Scientist: The target is methionine--tRNA ligase: MENNSAAAPSTTTEPTEVSAASSPVEEKTTITFDDFVKVELVVGQILEAEAVAGSEKLLKLRVDLGAERGERQILAGIAKHYPADEVIGRKIVVVANLKPRKMMGMLSEGMLLAASNSAGGLELINPGTTPAPGTRVS

The starting nanobody, numbered sequentially along its chain, is: EVQLVESGGGLVQPGGSLTLSCAASGFTSPIEEMAWYRQAPGKKRELVAFIDDDGNTDYMDSVKGRFTISRDNAKNSVYLQMNSLRAEDTAVYYCAAADEDSVEFSWGQGTLVTVSS

This is the structural model for those sequences.
């Protein structure tokens, strides 16, 4: 779509360009398999969920990541799409090896995956019903 | 080398109080996040309390109103005041901390708290 090369000048230009600024599809480079395996994706199960005071977007989740990783608090920007009581019990996919992050004075230890679309919809990625919490996803 | 050393665990009766302490050393930048976790026998480790470098705190629901986390930045220490203790608070309590350069928490060795009549 938009993006950047120096072939022809301005007004006949066309369009385009720019990445950046705008957008597009090709802003990321190819990664190797070794790069992908650095990300630890696991099945989690939401044990508790509540809205975060002062935020319209965040839910505070307690998530079971299996016996080895334990239970973790994860803050997730899904409140506009999922009421807190409707996510309890769901299995989700979590990035388990992110640096712990403080958000609004609370700790977040991971990131769940969701698919979003340009119309503002968002759906949690569902690993199915069989995998136990802590199962590696690849 | 980063080290976290917990102290203050012990045996206490239901309704009693304990103060846990954790002294951190070896961090090369100011500590940002400090937390207490616990693991009871047969249970998964869980976050109990969190405090950040601005003094904001957060607690698991079952300990709200009974436990208070605090920190002393001059001593690189974090504390957990535990009041109104219950049998279900019995666990090994672990201190965790990270500075701005950390890629993961550093952990203490744990201190055992037993609440029993």
């Amino acid at each position: 779509m938009e993006n950047n090369s120096a072939a022809a000048p301005s007004t006949t230009t066309e369009p385009t360009e720019v990445s950046a600024a705008s957008s597009p599809v090709e802003e990321k480079t190819t990664i190797t398999f070794d790069d992908f395996v650095k990300v630890e994706l696991v099945v989690g199960q939401i044990l508790e969920a509540e809205a975060v005071a002062g935020s319209e977007k965040l839910l505070k989740l307690r998530v079971d990541l299996g016996a080895e990783r334990g239970e973790r608090q994860i803050l997730a920007g899904i409140a506009k799409h999922y009421p807190a009581d409707e996510v309890i019990g769901r299995k989700i996919v979590v990035v388990a090896n992110l640096k712990p992050r403080k958000m609004m004075g609370m700790l977040s230890e991971g990131m769940l995956l969701a698919a979003s679309n340009s119309a503002g919809g968002l759906e949690l990625i569902n690993p199915g019903t069989t995998p136990a919490p802590g199962t590696r996803v690849s | 080398e980063v080290q976290l050393v917990e102290s203050g665990g012990g045996l206490v009766q239901p309704g009693g109080s304990l103060t846990l302490s954790c002294a951190a050393s070896g961090f090369t930048s100011p500590i940002e996040e400090m937390a207490w976790y616990r693991q009871a026998p047969g249970k998964k480790r869980e976050l109990v309390a969190f405090i950040d470098d601005d003094g904001n705190t957060d607690y698991m629901d079952s300990v709200k109103g009974r436990f208070t986390i605090s920190r002393d930045n001059a001593k690189n220490s974090v504390y957990l005041q535990m009041n109104s203790l219950r049998a279900e608070d019995t666990a090994v309590y672990y201190c965790a901390a990270a500075d701005e350069d950390s890629v993961e928490f550093s952990w203490g060795q744990g201190t055992l708290v037993t609440v029993s009549s």

All structures and binding effects here are computational predictions, with no experimental measurements behind them.

Gain, loss or no change from the nanobody substitutions Asp58Tyr + Glu100Phe?

Colleague: A predicted loss. Binder Asp58, in CDR2, forms a salt bridge with target Lys60, hydrogen-bonds to Gln73 and rests against Met106. Binder Glu100, in CDR3, has a backbone hydrogen bond to target Lys99. The variant cannot be placed reliably, so its contacts are unknown, but tyrosine removes the charge that suits Lys60. The starting design remains the current lead.

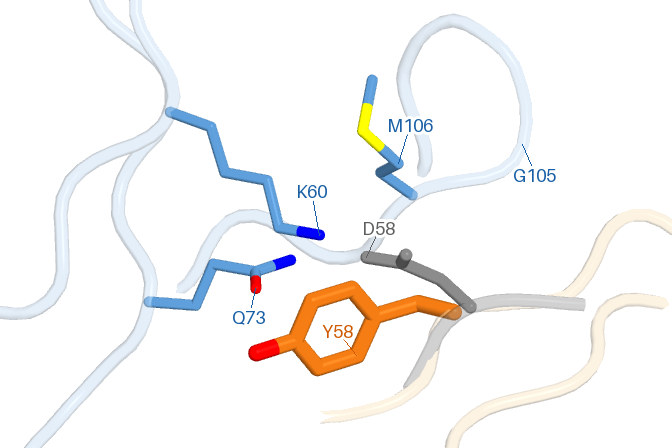
Asp58Tyr overlaid on the earlier pose, with the old side chain gray, the new one orange, and target Lys60, Gln73, Gly105 and Met106 blue. The close-ups each come from a single predicted structure, whose polar contacts are dashed; the description keeps to bonds found in a majority of the models.

Scientist: Is Asn56Asp + Ser102Gln something I'd regret ordering?

Colleague: Probably; predicted binding gets worse. Binder Asn56 in CDR2 lies against target Gly105, while Ser102 in CDR3 only grazes target Lys99. No dependable pose emerges, though an acid beside glycine may lack a charge partner.

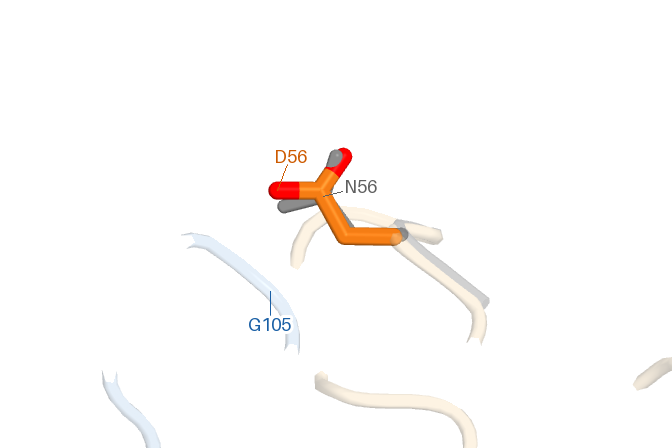
Asn56Asp overlaid on the earlier pose, beside target Gly105.

Scientist: Thr28Ser + Thr57Ile would impair recognition of the target. True?

Colleague: True, as modelled. Thr28 in CDR1 has no consistent target contact, and Thr57 in CDR2 just brushes target Gly105. The variant's placement is uncertain, and these contacts don't explain the loss.

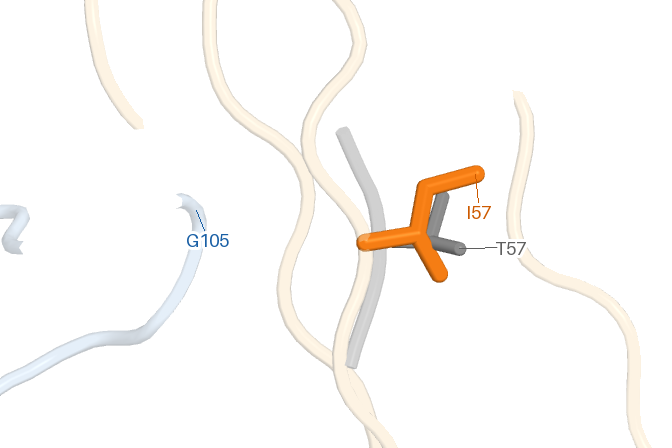
Thr57Ile on the earlier pose, with target Gly105.

Scientist: Is Phe50Ile + Asp58Gln favourable or unfavourable for binding?

Colleague: Unfavourable, by prediction. Phe50 in CDR2 covers target Gly105, Met106 and Leu107, a largely nonpolar patch. Isoleucine offers less surface, and glutamine cannot keep the salt bridge to target Lys60. Either could matter, and the new contacts are unresolved.

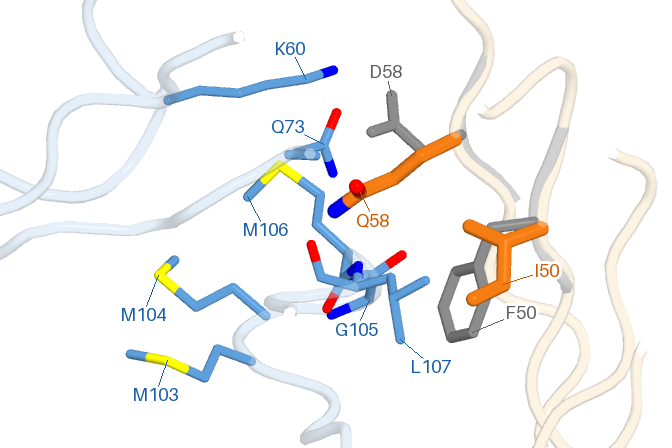
Phe50Ile + Asp58Gln on the earlier pose, with target Lys60, Gln73 and Met103 through Leu107.

Scientist: What happens to binding if we go with Phe50Trp + Val103Ile?

Colleague: It is expected to weaken, with no clear binding geometry. Tryptophan may be too bulky where binder Phe50 meets target Met106 and Leu107. However, Val103 in CDR3, which skims target Lys99 and Pro100, changes too.

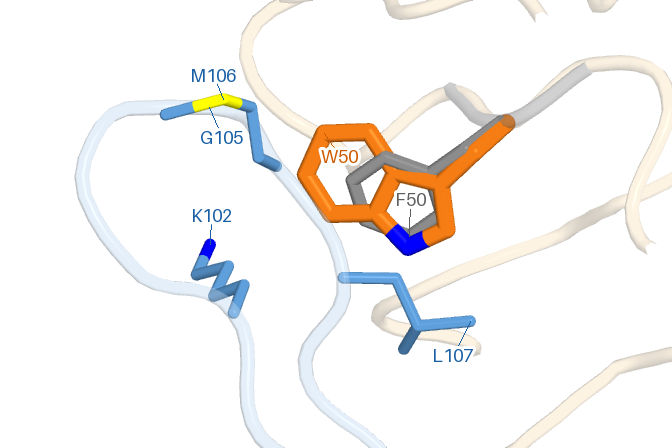
Phe50Trp on the earlier pose, with target Lys102, Gly105, Met106 and Leu107.

Scientist: Gain, loss or no change from Asp52Asn + Asp54Glu?

Colleague: A computed loss. In CDR2, Asp52 sits against target Lys102, while Asp54 hardly reaches it. The new arrangement is uncertain, but neutralising the closer acid plausibly weakens attraction to that lysine.

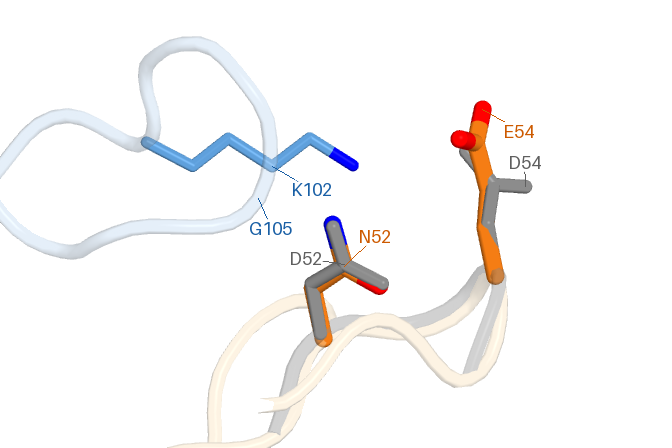
Asp52Asn + Asp54Glu on the earlier pose, with target Lys102 and Gly105.

Scientist: Would I regret ordering Asp52Asn + Asn56Asp?

Colleague: Probably; modelled binding declines. This moves a negative charge from beside target Lys102 to beside target Gly105. There is no trustworthy pose, but with net charge unchanged, the result suggests that the acid's location matters.

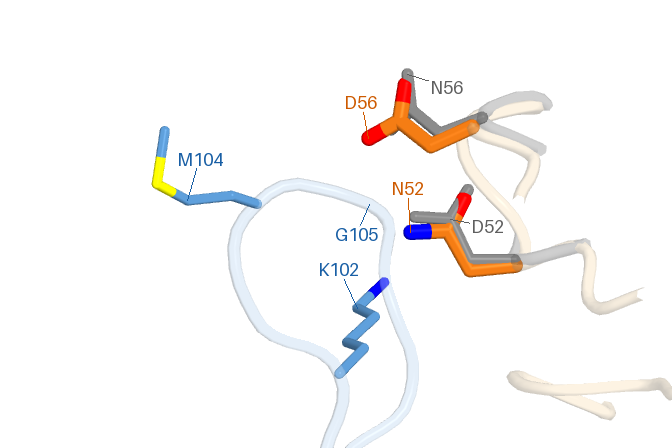
Asp52Asn + Asn56Asp on the earlier pose, with target Lys102, Met104 and Gly105.

Scientist: Asp52Gln + Val103Ser would impair recognition. True?

Colleague: True, according to the prediction. The binder again loses an acid beside target Lys102, and also some nonpolar surface near target Pro100. Its new contacts are unclear. These rounds point to a need for Asp52, although none changes it alone.

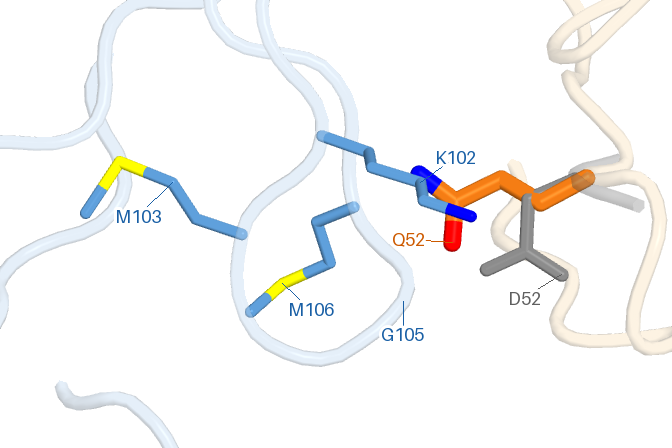
Asp52Gln on the earlier pose, with target Lys102, Met103, Gly105 and Met106.

Scientist: Tell me whether Phe50Val alone is favourable or unfavourable.

Colleague: Unfavourable for predicted binding, and the variant has no settled pose. Valine is probably too small to replace the ring across target Gly105, Met106 and Leu107 in this design, leaving the patch partly uncovered.

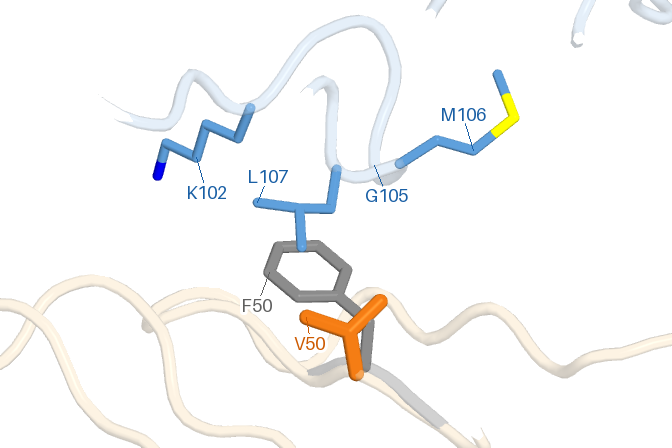
Phe50Val on the earlier pose, with target Lys102, Gly105, Met106 and Leu107.

Scientist: What happens if we go with Phe105Ser?

Colleague: Computed binding gets weaker. Phe105 in CDR3 nestles against target Pro100 and Leu107. The serine's contacts cannot be assigned, but such a small, polar side chain would presumably give up that hydrophobic packing.

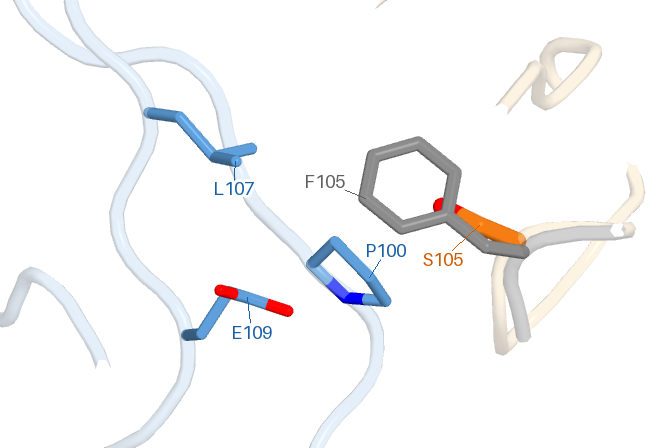
Phe105Ser on the earlier pose, with target Pro100, Leu107 and Glu109.

Scientist: Gain, loss or no change from Phe105Tyr?

Colleague: A predicted loss. Tyrosine retains the ring that meets target Pro100 and Leu107 but adds a hydroxyl, which may crowd the site or be costly to bury. Without a reliable pose, that remains an inference.

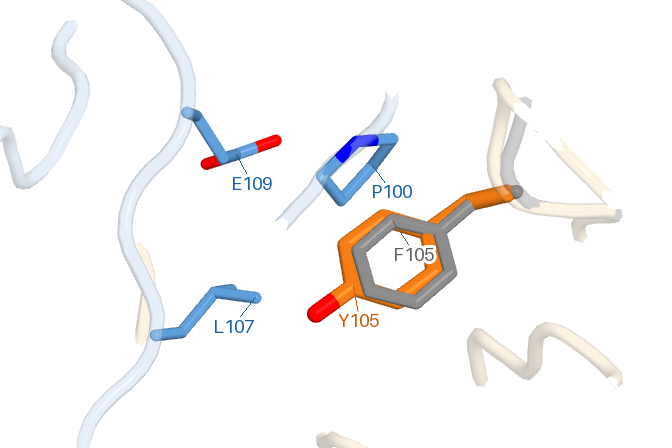
Phe105Tyr on the earlier pose, with target Pro100, Leu107 and Glu109.

Scientist: Is Thr57Ile + Asp58Glu an order I'd regret?

Colleague: Probably; binding is expected to worsen, and the placement is unclear. Glutamate keeps binder Asp58's charge, but its length may misalign the contacts with target Lys60 and Gln73. Thr57Ile, near target Gly105, also features in an earlier loss and could be responsible.

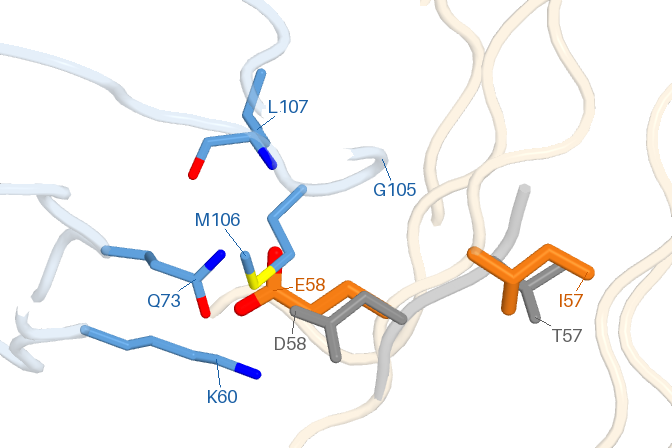
Thr57Ile + Asp58Glu on the earlier pose, with target Lys60, Gln73 and Gly105 through Leu107.

Scientist: Tyr59Asp would impair recognition. True?

Colleague: True, in the model. Tyr59 in CDR2 makes only glancing contact with target Lys60, and the variant yields no convincing pose. The contacts leave this result unexplained.

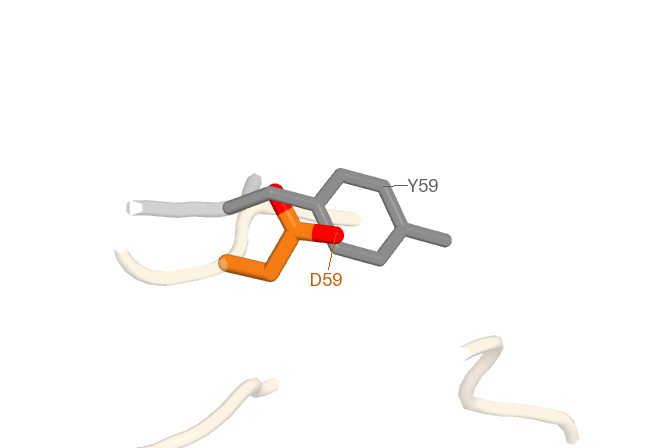
Tyr59Asp, with no target residue close enough to be drawn.

Scientist: Is Phe50Tyr + Ser102Glu favourable or unfavourable?

Colleague: Unfavourable, as computed. A hydroxyl may suit the nonpolar target Met106 and Leu107 poorly, and any attraction between the new glutamate and target Lys99 brings no net benefit. Neither new contact can be established. The starting design is still the current lead.

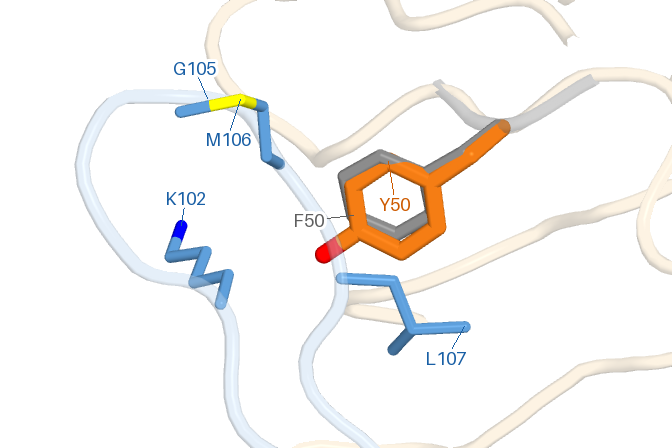
Phe50Tyr on the earlier pose, with target Lys102, Gly105, Met106 and Leu107.

Scientist: What happens to binding with Asp54Glu + Ser102Thr?

Colleague: It is predicted to improve. Where binder Asp54 scarcely reaches target Lys102, the longer Glu54 forms a salt bridge. Binder Thr102 grazes target Lys99, as serine does. Elsewhere, binder Val103 gains a backbone-to-backbone hydrogen bond with Lys99, and binder Phe105 gains packing against target Glu109. The extra reach is a plausible cause, but neither substitution is isolated. Both enter the current lead.

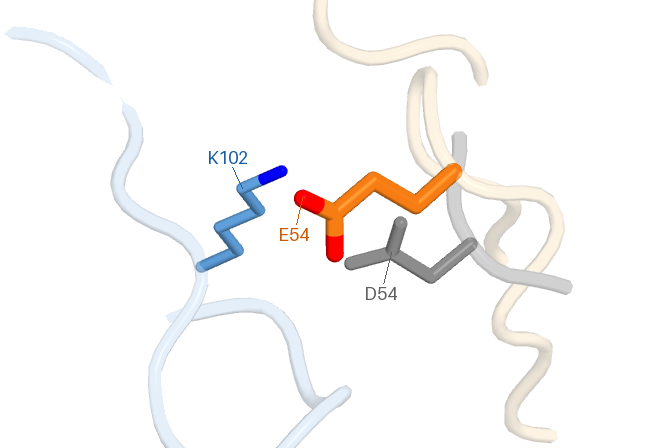
Asp54Glu beside target Lys102.

Scientist: On that lead, gain, loss or no change from Phe50Leu + Val103Glu?

Colleague: A large predicted loss. Here binder Phe50 contacts target Lys102, Gly105, Met106 and Leu107, and binder Val103 has its backbone bond to target Lys99. Leucine may cover the patch less well, and glutamate may unsettle CDR3, but the resulting geometry is unknown. Neither is kept.

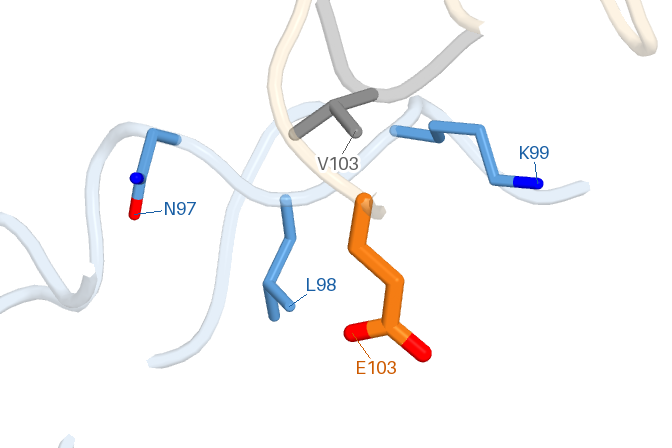
Val103Glu with target Asn97, Leu98 and Lys99.

Scientist: Would I regret ordering Glu33Phe?

Colleague: No, it improves predicted binding. Glu33 in CDR1 has a salt bridge with target Lys99; phenylalanine instead lies against target Pro100, Arg101 and Lys102. Proline's ring and the hydrocarbon stems of arginine and lysine can all offer nonpolar surface. That packing apparently outweighs losing both the bridge and binder Asn56's contact with target Gly105. Phe33 joins the current lead.

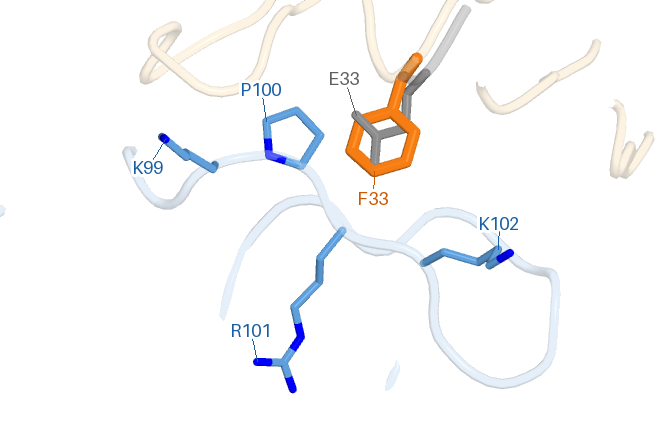
Glu33Phe with target Lys99, Pro100, Arg101 and Lys102.

Scientist: Phe50Val + Ala98Asn would impair recognition. True?

Colleague: Not true; modelled recognition improves. Binder Phe50 contacts target Met106 and Leu107, whereas Val50 keeps only Leu107, but binder Phe33 now reaches both. In CDR3, Ala98 has no steady contact, and Asn98 just brushes target Lys99 and Pro100. Phe50Val alone is a predicted loss in the starting design, so Phe33 may now compensate for the missing ring, although Asn98 could also contribute. Both substitutions are kept.

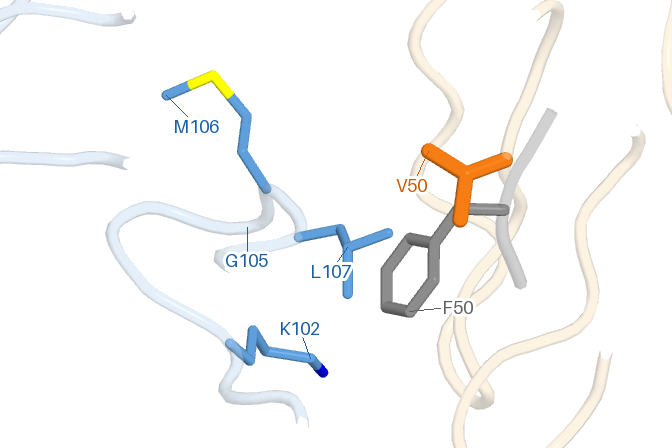
Phe50Val with target Lys102, Gly105, Met106 and Leu107.

Scientist: Which design comes out best overall?

Colleague: The one carrying Glu33Phe + Phe50Val + Asp54Glu + Ala98Asn + Ser102Thr. It is predicted to be far better than the start, with moderate confidence in its interface.

Its sequence is: EVQLVESGGGLVQPGGSLTLSCAASGFTSPIEFMAWYRQAPGKKRELVAVIDDEGNTDYMDSVKGRFTISRDNAKNSVYLQMNSLRAEDTAVYYCAANDEDTVEFSWGQGTLVTVSS

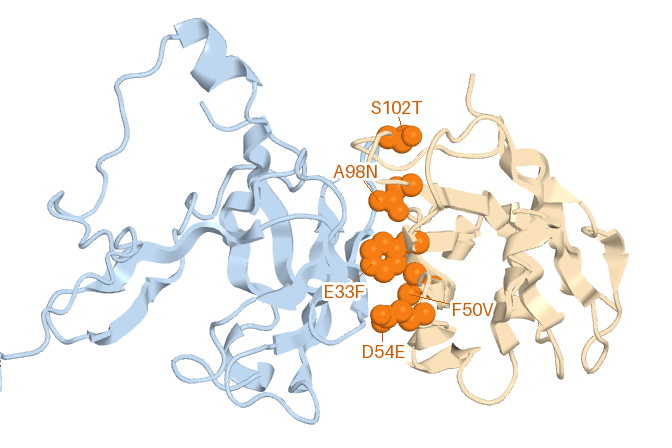
The whole final complex, with the target pale blue, the binder pale orange and side chains that differ from the start as orange spheres.

Scientist: What does this target want from a binder?

Colleague: The predictions favour a hydrophobic centre bordered by well-placed acids. Binder Phe33 covers target Pro100 through Lys102, Met106 and Leu107, supported by binder Val50 on Leu107 and binder Phe105 on Pro100, Leu107 and Glu109. Binder Asp52, Asp53 and Glu54 form salt bridges with target Lys102, and binder Asp58 pairs with target Lys60.

The binder's framework also makes contacts, though no round tests them: Tyr37 hydrogen-bonds to target Glu109, Lys44 pairs with target Asp64, Arg45 bonds to the backbone of target Arg69 and Glu71, and Leu47 rests on target Gln73 and Leu107.

The predictions disfavour serine or tyrosine at binder position 105, aspartate at 59, and replacing Phe50 without a ring at 33. Less certainly, since the evidence comes from paired substitutions, they also disfavour neutralising Asp52 or replacing Asp58.